Designing a minibinder for a DUF968 domain-containing protein, one variant at a time

The target is a DUF968 domain-containing protein, and the sequence here may be a single domain of it. The binder is a minibinder of 93 residues. Every structure and every outcome below was computed, and no experiment has confirmed which way any change in binding goes.

Target sequence: MKAKAVSKHMQRVAALPCCLCGAMPVELHHIREGQGASQRAGDMLVIPLCPACHRGPKGVHGDKTMLRIRKASEMDLLNETLTKVFA
Starting design: MKKIEERLKEIREDPELEKLFIKQFGLIFVNLSKKRGLSKKERIEFFNFYTKFFKEAIKDAKIFKEFLKEIKSLFNEKTYKFRKDFIKKLLKI

Predicted complex (target, then binder):
């Protein structure tokens, strides 16, 4: 039950375009902002990113240029993502 | 049924899903409030407030939209103080 509800949420997020550039398909990035020693947020707190924006050299795991261009924090992107899932 | 109402119904009908949302946002609140220098008492107060806010938000789409705006405000302490009083009035706490 718990795993199915979490999986459904993640599937809904995965159906959204990249929250930085709009590309499809996307990977799910667990929020790192606001995390302490546990290192990343749980499965309900994910945002959709194309491979380039997620793991590419200018992406969130790279030098974060794409975040700076959007002038957005990961929490801003999470809020947008949840708004779209719940819209 | 609108999408938001369907999603909120899913959360209301699954107490474990509700708990997961509260826990995962609570971790963010604890870590952010520590970075902002809030005392242990203030952090507990904020966590309890957001827990009550979320529980009311899953009952009412208009309140849930306000909850999402509050998440966006978490990084602006000045704005957060102002909205906290407004939200308390909205929730009649």
């Amino acid at each position: 039950m718990k795993a199915k509800a979490v999986s459904k949420h993640m599937q809904r997020v995965a159906a959204l375009p990249c929250c930085l550039c709009g590309a499809m398909p996307v990977e799910l990035h667990h929020i790192r902002e606001g995390q302490g020693a546990s290192q990343r947020a749980g499965d309900m707190l994910v945002i959709p990113l194309c491979p380039a924006c997620h793991r590419g050299p200018k992406g969130v795991h790279g030098d974060k240029t794409m975040l700076r261009i959007r002038k957005a924090s990961e929490m801003d992107l999470l809020n947008e993502t949840l708004t779209k899932v719940f819209a | 049924m609108k999408k938001i109402e369907e999603r909120l119904k899913e959360i209301r009908e699954d107490p474990e899903l509700e708990k997961l949302f509260i826990k995962q946002f609570g971790l963010i609140f604890v870590n952010l409030s520590k970075k902002r220098g809030l005392s242990k008492k203030e952090r507990i107060e904020f966590f309890n407030f957001y827990t009550k806010f979320f529980k009311e938000a899953i009952k009412d789409a208009k309140i849930f939209k306000e909850f999402l705006k509050e998440i966006k405000s978490l990084f602006n302490e000045k704005t957060y103080k102002f909205r906290k009083d407004f939200i308390k009035k909205l929730l009649k706490i």

The starting design is a helical protein that meets the target mainly through helices 1, 2 and 4. On helix 1, the binder's Leu8 and Ile11 pack on the target's Phe86, near the end of the target chain. Arg7 lies against Phe86 too, and its side chain hydrogen-bonds to the backbone of Val85, though it sits close to the target's Arg12, which has the same charge. Glu10 forms salt bridges with the target's Lys8 and Arg12. Helix 2 runs past Ala5, Met44, Leu45, Met75 and Leu82, mostly with greasy side chains. Helix 4 adds Phe64 on Phe86, Leu68 on Leu82 and Thr83, and Phe75 on Met75. This design is the first incumbent, the one each variant must beat.

What happens with three mutations at once: Asp14 to Asn, Phe21 to Asn and Asn31 to Gln? Asp14, in a loop, only grazes the target's Ala5. Phe21, on helix 2, packs on Met44 and Phe86. Asn31, further along that helix, hydrogen-bonds to the backbone of Gly34 and packs on Gly34 and Gln35.

Prediction: the variant is far less likely to bind, by the model, and the incumbent stays. No reliable placement emerges, so there are no new contacts to read. Replacing an aromatic ring with a polar side chain at a greasy site may contribute, but the three mutations are not separated.

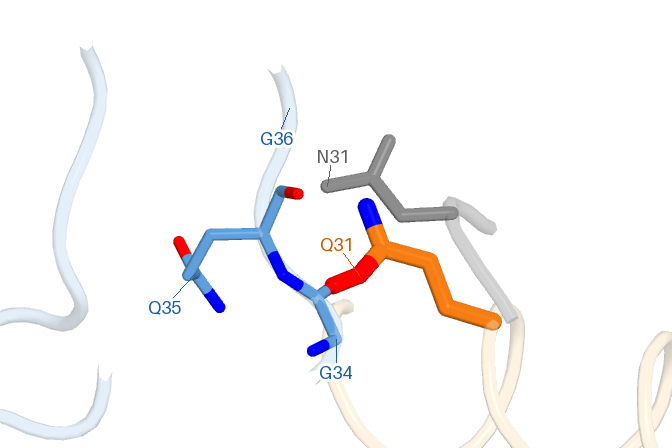
Asn31 to Gln beside the target's Gly34, Gln35 and Gly36, with the old side chain gray, the new one orange and the target blue. The close-ups each come from a single predicted structure, whose polar contacts are dashed; the text goes by what most predictions agree on, which may be fewer bonds.

Does the incumbent tolerate Lys3 to Glu, Leu8 to Ile and Gln24 to Glu? On helix 1, Lys3 packs on the target's Ala87 and Leu8 on Phe86. On helix 2, Gln24 packs on Gly42, Met44 and Leu45 and hydrogen-bonds to the backbone of Met44.

Prediction: a large loss, so the incumbent stays. Again the model finds no dependable pose. Two of the mutations add negative charge, which may not suit these sites, but the blame cannot be divided among the three.

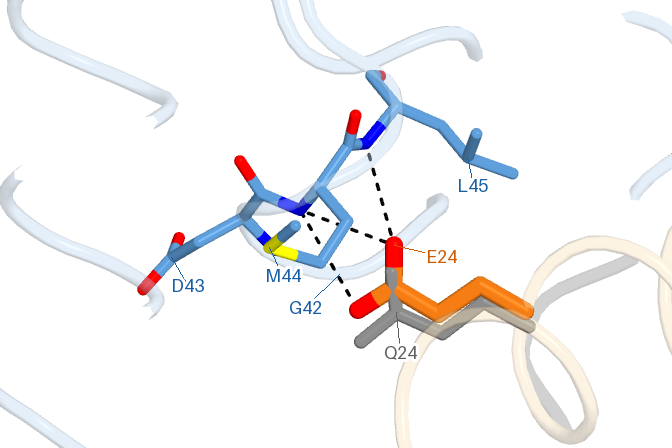
Gln24 to Glu near the target's Gly42, Asp43, Met44 and Leu45.

How about Arg7 to Tyr on helix 1 together with Leu68 to Arg on helix 4? Arg7 packs on the target's Arg12 and Phe86 and hydrogen-bonds to the backbone of Val85. Leu68 packs on Leu82 and Thr83, while its own backbone hydrogen-bonds to Asn79.

Prediction: this pair is computed to be strongly unfavorable, and the incumbent stays. The binding pose is no longer trustworthy. A charged side chain may fit poorly where leucine packed, though the pair leaves each mutation's share unknown.

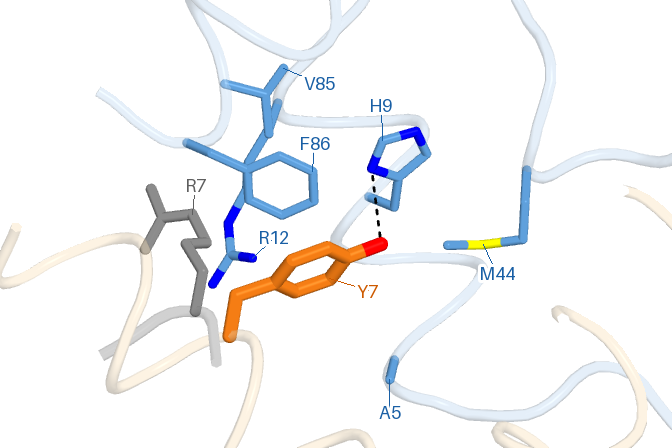
Arg7 to Tyr near the target's Ala5, His9, Arg12, Met44, Val85 and Phe86.

Can a long, charged side chain help at the edge of helix 2? Here Leu27, which makes only slight contact with the target's Gly34, becomes Arg: Leu27 to Arg.

Prediction: computed to be neutral, so the incumbent stays. Arg27 gains a hydrogen bond to the target's Gln35, but that contact brings no overall benefit. The new bond may simply offset the cost of burying or ordering a charged group.

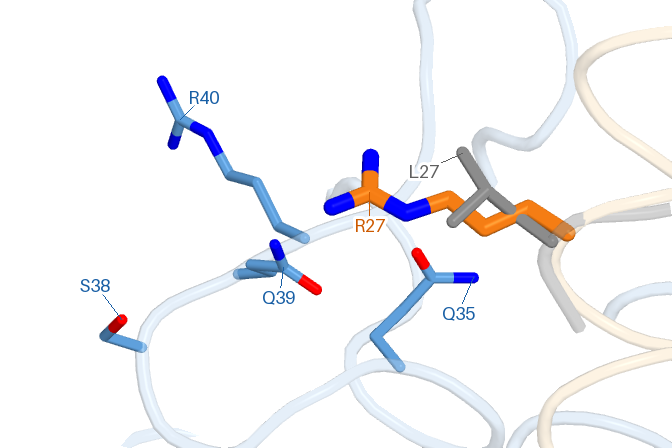
Leu27 to Arg near the target's Gln35, Ser38, Gln39 and Arg40.

What does an aromatic ring do at position 31 of helix 2? The mutation is Asn31 to Tyr, and the old asparagine hydrogen-bonds to the backbone of the target's Gly34 while packing on Gly34 and Gln35.

Prediction: a large gain, and this variant becomes the incumbent. Tyr31 hydrogen-bonds to the target's Ser73 and packs on Ser73 and Met75. The whole pose shifts: Phe21 now also reaches His9 and Leu82, and the backbones of Ile4 and Phe86 pair, while Gln24 loses its hydrogen bond to Met44. Tyrosine likely suits this spot because it offers both a ring and a polar group, though the shift may account for part of the gain.

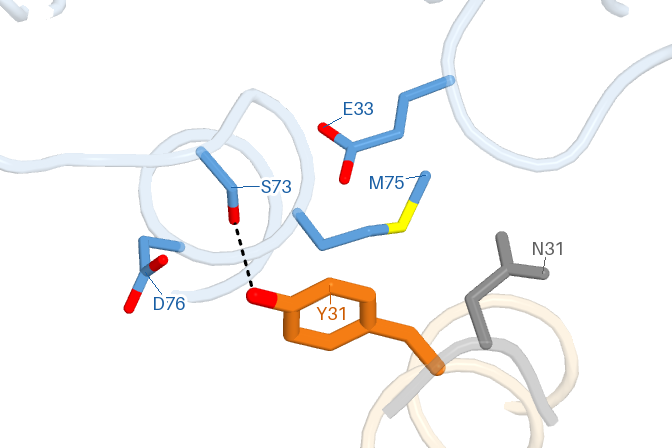
Asn31 to Tyr, with the old binder laid onto the new pose, near the target's Glu33, Ser73, Met75 and Asp76.

Does a residue that misses the target matter? Lys62 to Glu reverses a charge on helix 4, where Lys62 has no lasting contact with the target.

Prediction: far less likely to bind, by the model; the incumbent stays. The pose becomes unreliable. The contacts do not explain so large an effect.

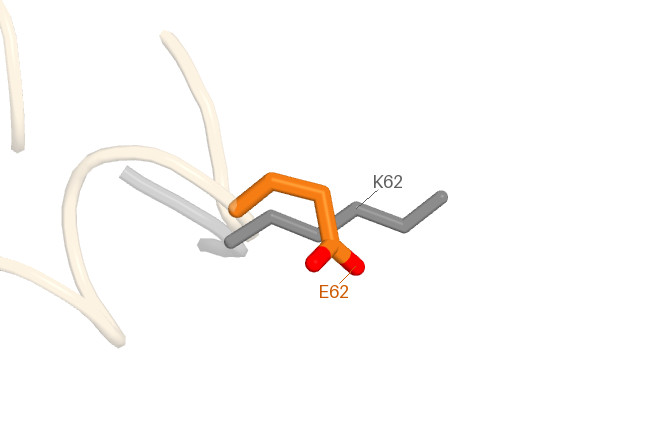
Lys62 to Glu, laid onto the earlier design's pose, with no target residue close enough to be drawn.

Would two extra hydroxyl groups help or hurt on helix 2? The mutations are Phe21 to Tyr and Phe25 to Tyr. Phe21 packs on the target's His9, Met44, Leu82 and Phe86, and Phe25 on Leu82 and Phe86.

Prediction: this variant is computed to be favorable, a plain gain, and it becomes the incumbent. Tyr21 keeps all its packing and adds a hydrogen bond to His9. Tyr25 keeps Leu82 but loses Phe86. The new polar contact at position 21 is a plausible source of the gain, but the two mutations came together.

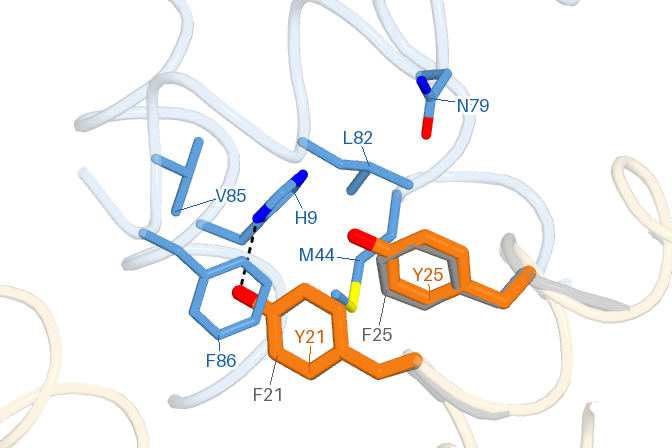
Phe21 to Tyr and Phe25 to Tyr near the target's His9, Met44, Asn79, Leu82, Val85 and Phe86.

How much does the exact shape of a greasy side chain count? This variant carries Leu8 to Ala, Ile28 to Leu and Phe49 to Leu. Leu8 packs on the target's Phe86, Ile28 on helix 2 packs on Leu78 and Asn79, and Phe49 on helix 3 has no lasting target contact.

Prediction: a large loss, with the incumbent unchanged. The model cannot place the variant with confidence. Alanine at position 8 offers much less surface to Phe86, which may matter, but no single mutation is isolated.

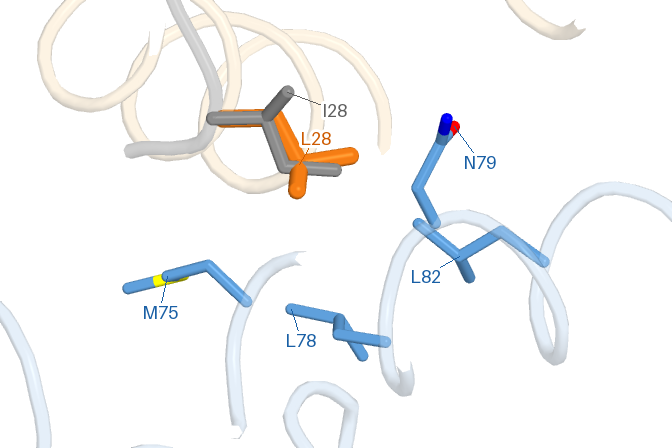
Ile28 to Leu near the target's Met75, Leu78, Asn79 and Leu82.

What of Glu16 to Arg on helix 2 with Leu68 to Ala on helix 4? Glu16 has no lasting target contact at this stage, and Leu68 packs on the target's Thr83.

Prediction: less likely to bind, by the model, so the incumbent stays. Arg16 packs on the target's Met1, and Ile4 now packs on Phe86, but Ala68 hardly meets Thr83. The smaller side chain at 68 may cost packing, though the charge reversal at 16 could also contribute.

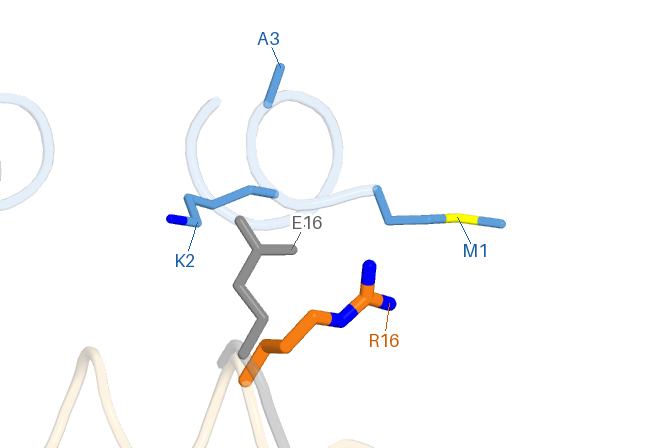
Glu16 to Arg near the target's Met1, Lys2 and Ala3.

Is leucine needed at position 20 of helix 2? In Leu20 to Ser, the old residue packs on the target's Met44.

Prediction: no real change, and the incumbent holds. Ser20 still packs on Met44, and Gln24 regains its hydrogen bond to that residue's backbone, while Leu68 loses Thr83. These small exchanges may cancel out.

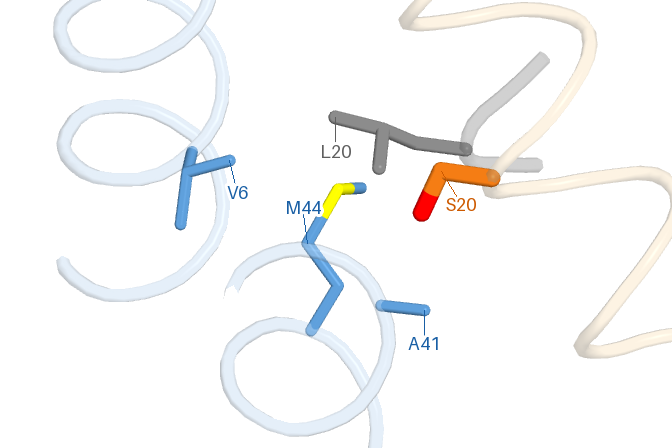
Leu20 to Ser near the target's Val6, Ala41 and Met44.

Do two conservative swaps move the result? They are Lys3 to Arg and Leu27 to Val. Lys3 packs on the target's Ala87 and hydrogen-bonds to its backbone; Leu27 packs on Leu45.

Prediction: computed to be about equal to the incumbent, which stays. Arg3 only skims Val85, Phe86 and Ala87, while Val27 packs on Gly34 and Met75. Each mutation keeps its residue's broad character, positive or greasy, which may be why little changes.

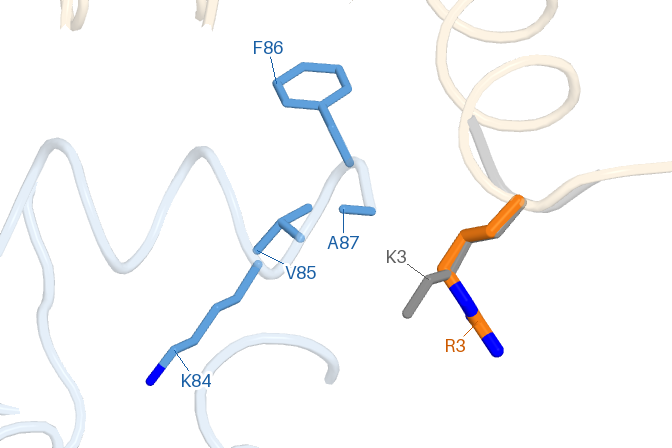
Lys3 to Arg near the target's Lys84, Val85, Phe86 and Ala87.

At position 31, is a greasy side chain enough? Tyr31 to Leu removes a residue that hydrogen-bonds to the target's Ser73 and packs on Ser73 and Met75.

Prediction: a large loss; the incumbent stays. Leu31 still packs on Met75, and Gln24 and Ile28 even gain contacts, with Met44 and Met75. What goes missing is everything at Ser73, so the tyrosine's polar group probably matters here.

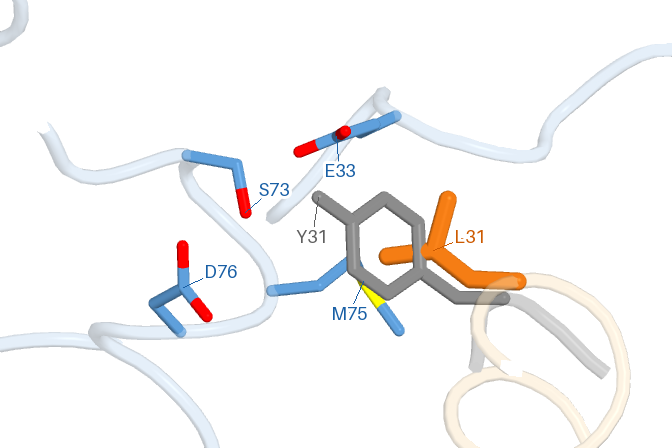
Tyr31 to Leu near the target's Glu33, Ser73, Met75 and Asp76.

What follows from three helix 2 mutations together: Gln24 to Thr, Ile28 to Leu and Ser33 to Ala? Gln24 packs on the target's Met44, Leu45 and Leu82, Ile28 on Leu78 and Asn79, and Ser33 has no lasting contact.

Prediction: more likely to bind, by the model, a plain gain that makes this variant the incumbent. Thr24 keeps Leu45 and Leu82, and Leu28 adds Met75 to its contacts. Leu20 reaches Arg40, but Tyr21 gives up His9 and Leu82. Leucine's added greasy contact may help, though the credit belongs to the trio.

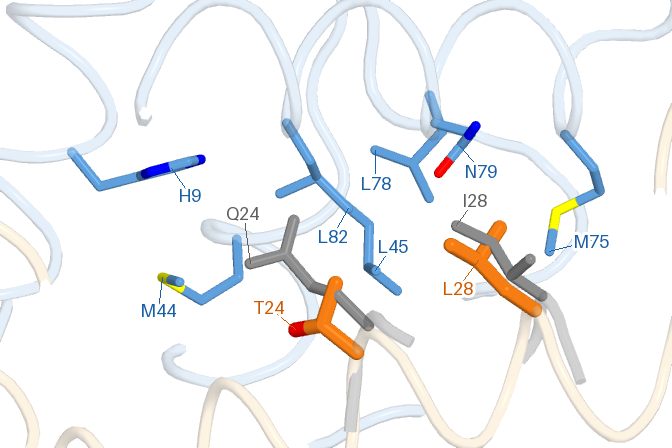
Gln24 to Thr and Ile28 to Leu near the target's His9, Met44, Leu45, Met75, Leu78, Asn79 and Leu82.

Can mutations away from the interface change the outcome? Ile22 to Leu on helix 2 and Arg43 to Ala on helix 3 alter residues that lack lasting target contacts.

Prediction: computed to be unfavorable, so the incumbent stays. Neither new residue touches the target. Tyr21 recovers His9 and Leu20 meets Val6, yet Leu8 loses Phe86. That lost greasy contact may play a part, but the contacts do not settle the cause.

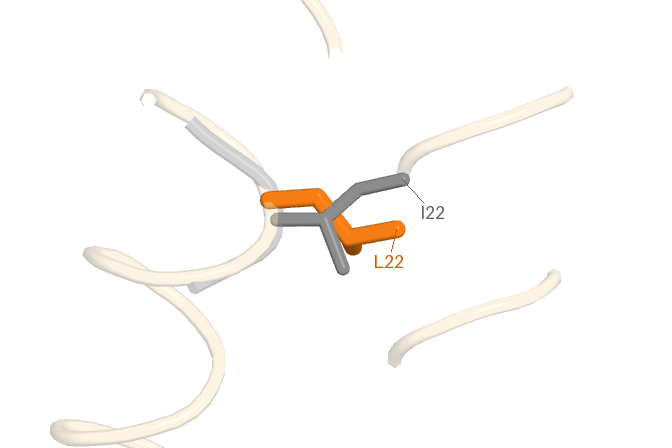
Ile22 to Leu, with no target residue close enough to be drawn.

Does Lys3 to Arg with Leu27 to Val behave differently on the new incumbent? Lys3 again packs on the target's Ala87 and bonds to its backbone, and Leu27 packs on Leu45.

Prediction: neutral once more; the incumbent stays. Arg3 keeps the hydrogen bond and packs on Phe86 and Ala87, and Val27 touches Leu45 and Met75. Similar chemistry at both positions probably explains the similar result.

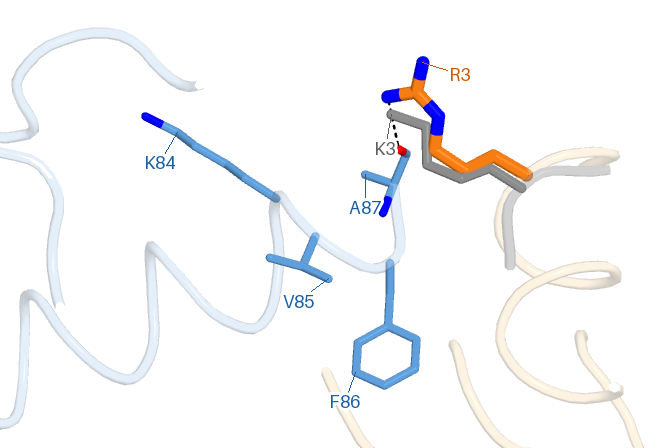
Lys3 to Arg on the later incumbent, near the target's Lys84, Val85, Phe86 and Ala87.

Is a hydroxyl group welcome on helix 4? Phe64 to Tyr changes a ring that packs on the target's Phe86.

Prediction: a large loss, and the incumbent stays. Tyr64 still packs on Phe86, but the backbone pairing of Ile4 with Phe86 disappears, as does Leu68's contact with Thr83. The added polar group finds no partner on the target, which may make it a burden.

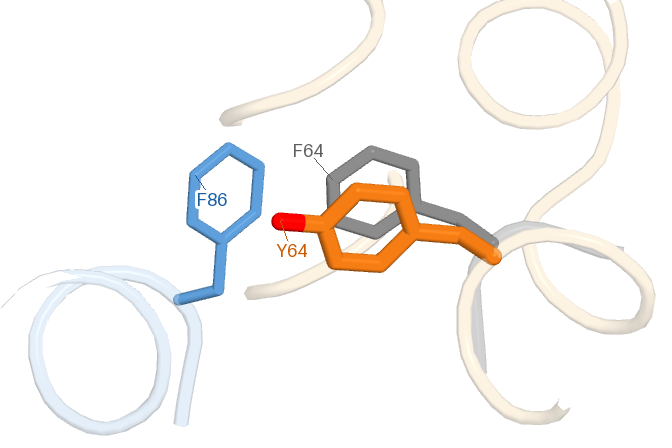
Phe64 to Tyr near the target's Phe86.

What does Arg7 to Tyr do alone? Arg7 packs on the target's Arg12 and Phe86 and hydrogen-bonds to the backbone of Val85, despite the like charge of Arg12.

Prediction: computed to be strongly unfavorable; the incumbent stays. Tyr7 packs on Arg12, Val85 and Phe86, and Tyr21 regains His9, but the hydrogen bond to Val85 is gone, as is Ile4's backbone pairing. Losing those polar contacts likely outweighs relief from the like charges.

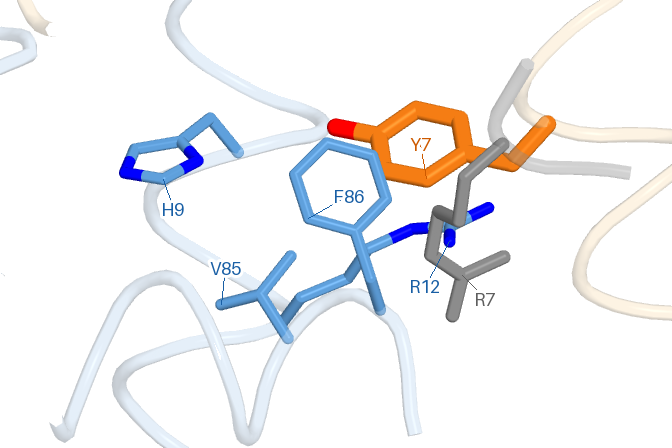
Arg7 to Tyr near the target's His9, Arg12, Val85 and Phe86.

Can helix 2 do without a side chain at position 21? The variant has Glu6 to Asp and Tyr21 to Gly. Glu6 makes only slight contact with the target's Arg12, while Tyr21 packs on Met44 and Phe86.

Prediction: far less likely to bind, by the model, leaving the incumbent in place. The pose cannot be relied on. Glycine removes the whole ring, a likely contributor, although Glu6 changed too.

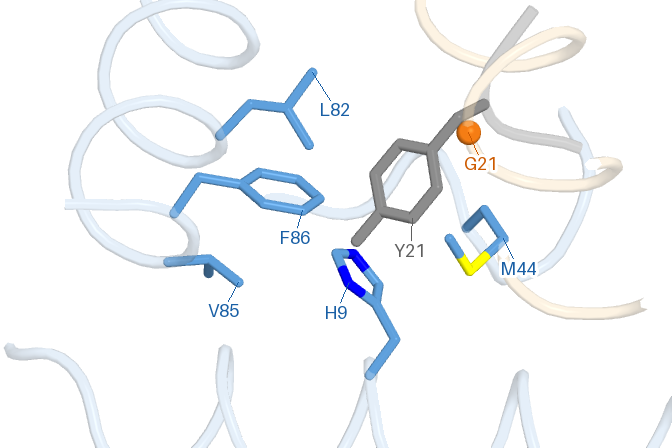
Tyr21 to Gly near the target's His9, Met44, Leu82, Val85 and Phe86.

What if charge and grease trade places on helix 1? Lys3 to Ile and Leu8 to Lys come with Leu17 to Phe on helix 2. Lys3 packs on the target's Ala87 and bonds to its backbone, Leu8 packs on Phe86, and Leu17 packs on Ala5.

Prediction: a large loss, and the incumbent stays. Ile3 keeps only the packing on Ala87, Lys8 has no lasting contact, and Phe17 packs on Ala5 and Lys8 of the target. Losing greasy contact with Phe86 probably hurts, but the three mutations cannot be told apart.

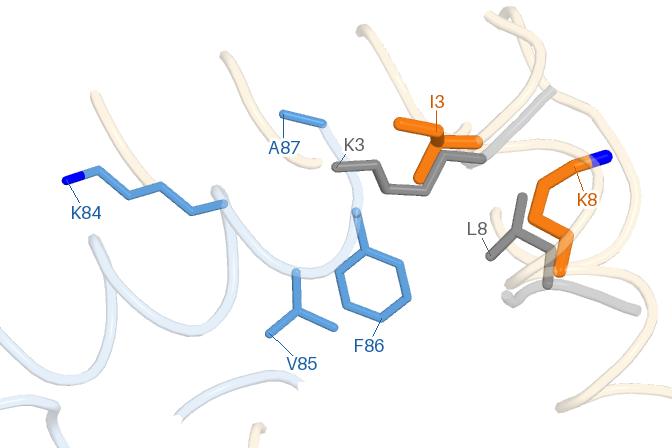
Lys3 to Ile and Leu8 to Lys near the target's Lys84, Val85, Phe86 and Ala87.

The overall best is therefore the variant with Gln24 to Thr, Ile28 to Leu and Ser33 to Ala, built on the earlier Asn31 to Tyr, Phe21 to Tyr and Phe25 to Tyr. It is predicted to be far better than the start.

Final design: MKKIEERLKEIREDPELEKLYIKTYGLLFVYLAKKRGLSKKERIEFFNFYTKFFKEAIKDAKIFKEFLKEIKSLFNEKTYKFRKDFIKKLLKI

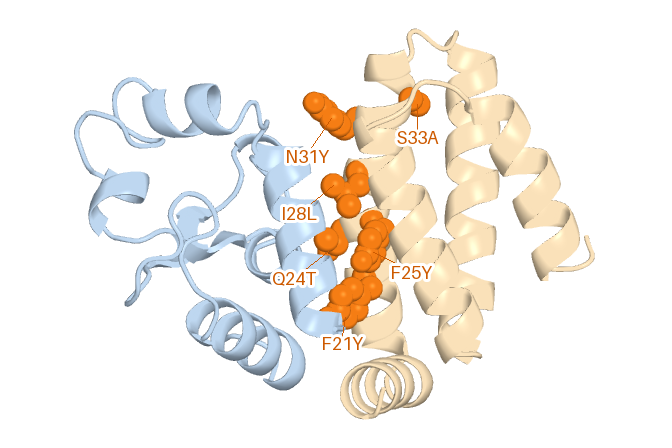
The whole final complex, target pale blue and binder pale orange, with the side chains that differ from the start as orange spheres.

What does this target want from a binder? On helix 1, the predictions favor arginine at position 7, which bonds to the backbone of Val85; tyrosine fails there even alone. They favor a positive side chain at position 3, where lysine and arginine fare alike, and leucine at 8 against Phe86, although replacements at 8 were only tried in company.

On helix 2, tyrosine at 31 has the clearest support, since leucine loses both Ser73 and predicted binding. An aromatic residue at 21 suits Met44 and Phe86, and tyrosine at 21 and 25 was favorable as a pair. Leucine at 28 packs well along Met75, Leu78 and Asn79, but its gain came in a group. Positions 20 and 27 look tolerant.

On helix 4, phenylalanine at 64 is favored over tyrosine, and leucine at 68 seems preferable to alanine or arginine, with doubt because both were tested alongside other mutations. The predictions advise against a polar group without a partner, against trimming greasy contacts around Phe86, and against assuming that residues away from the interface are free to change: Lys62 to Glu is a large predicted loss that the contacts cannot explain.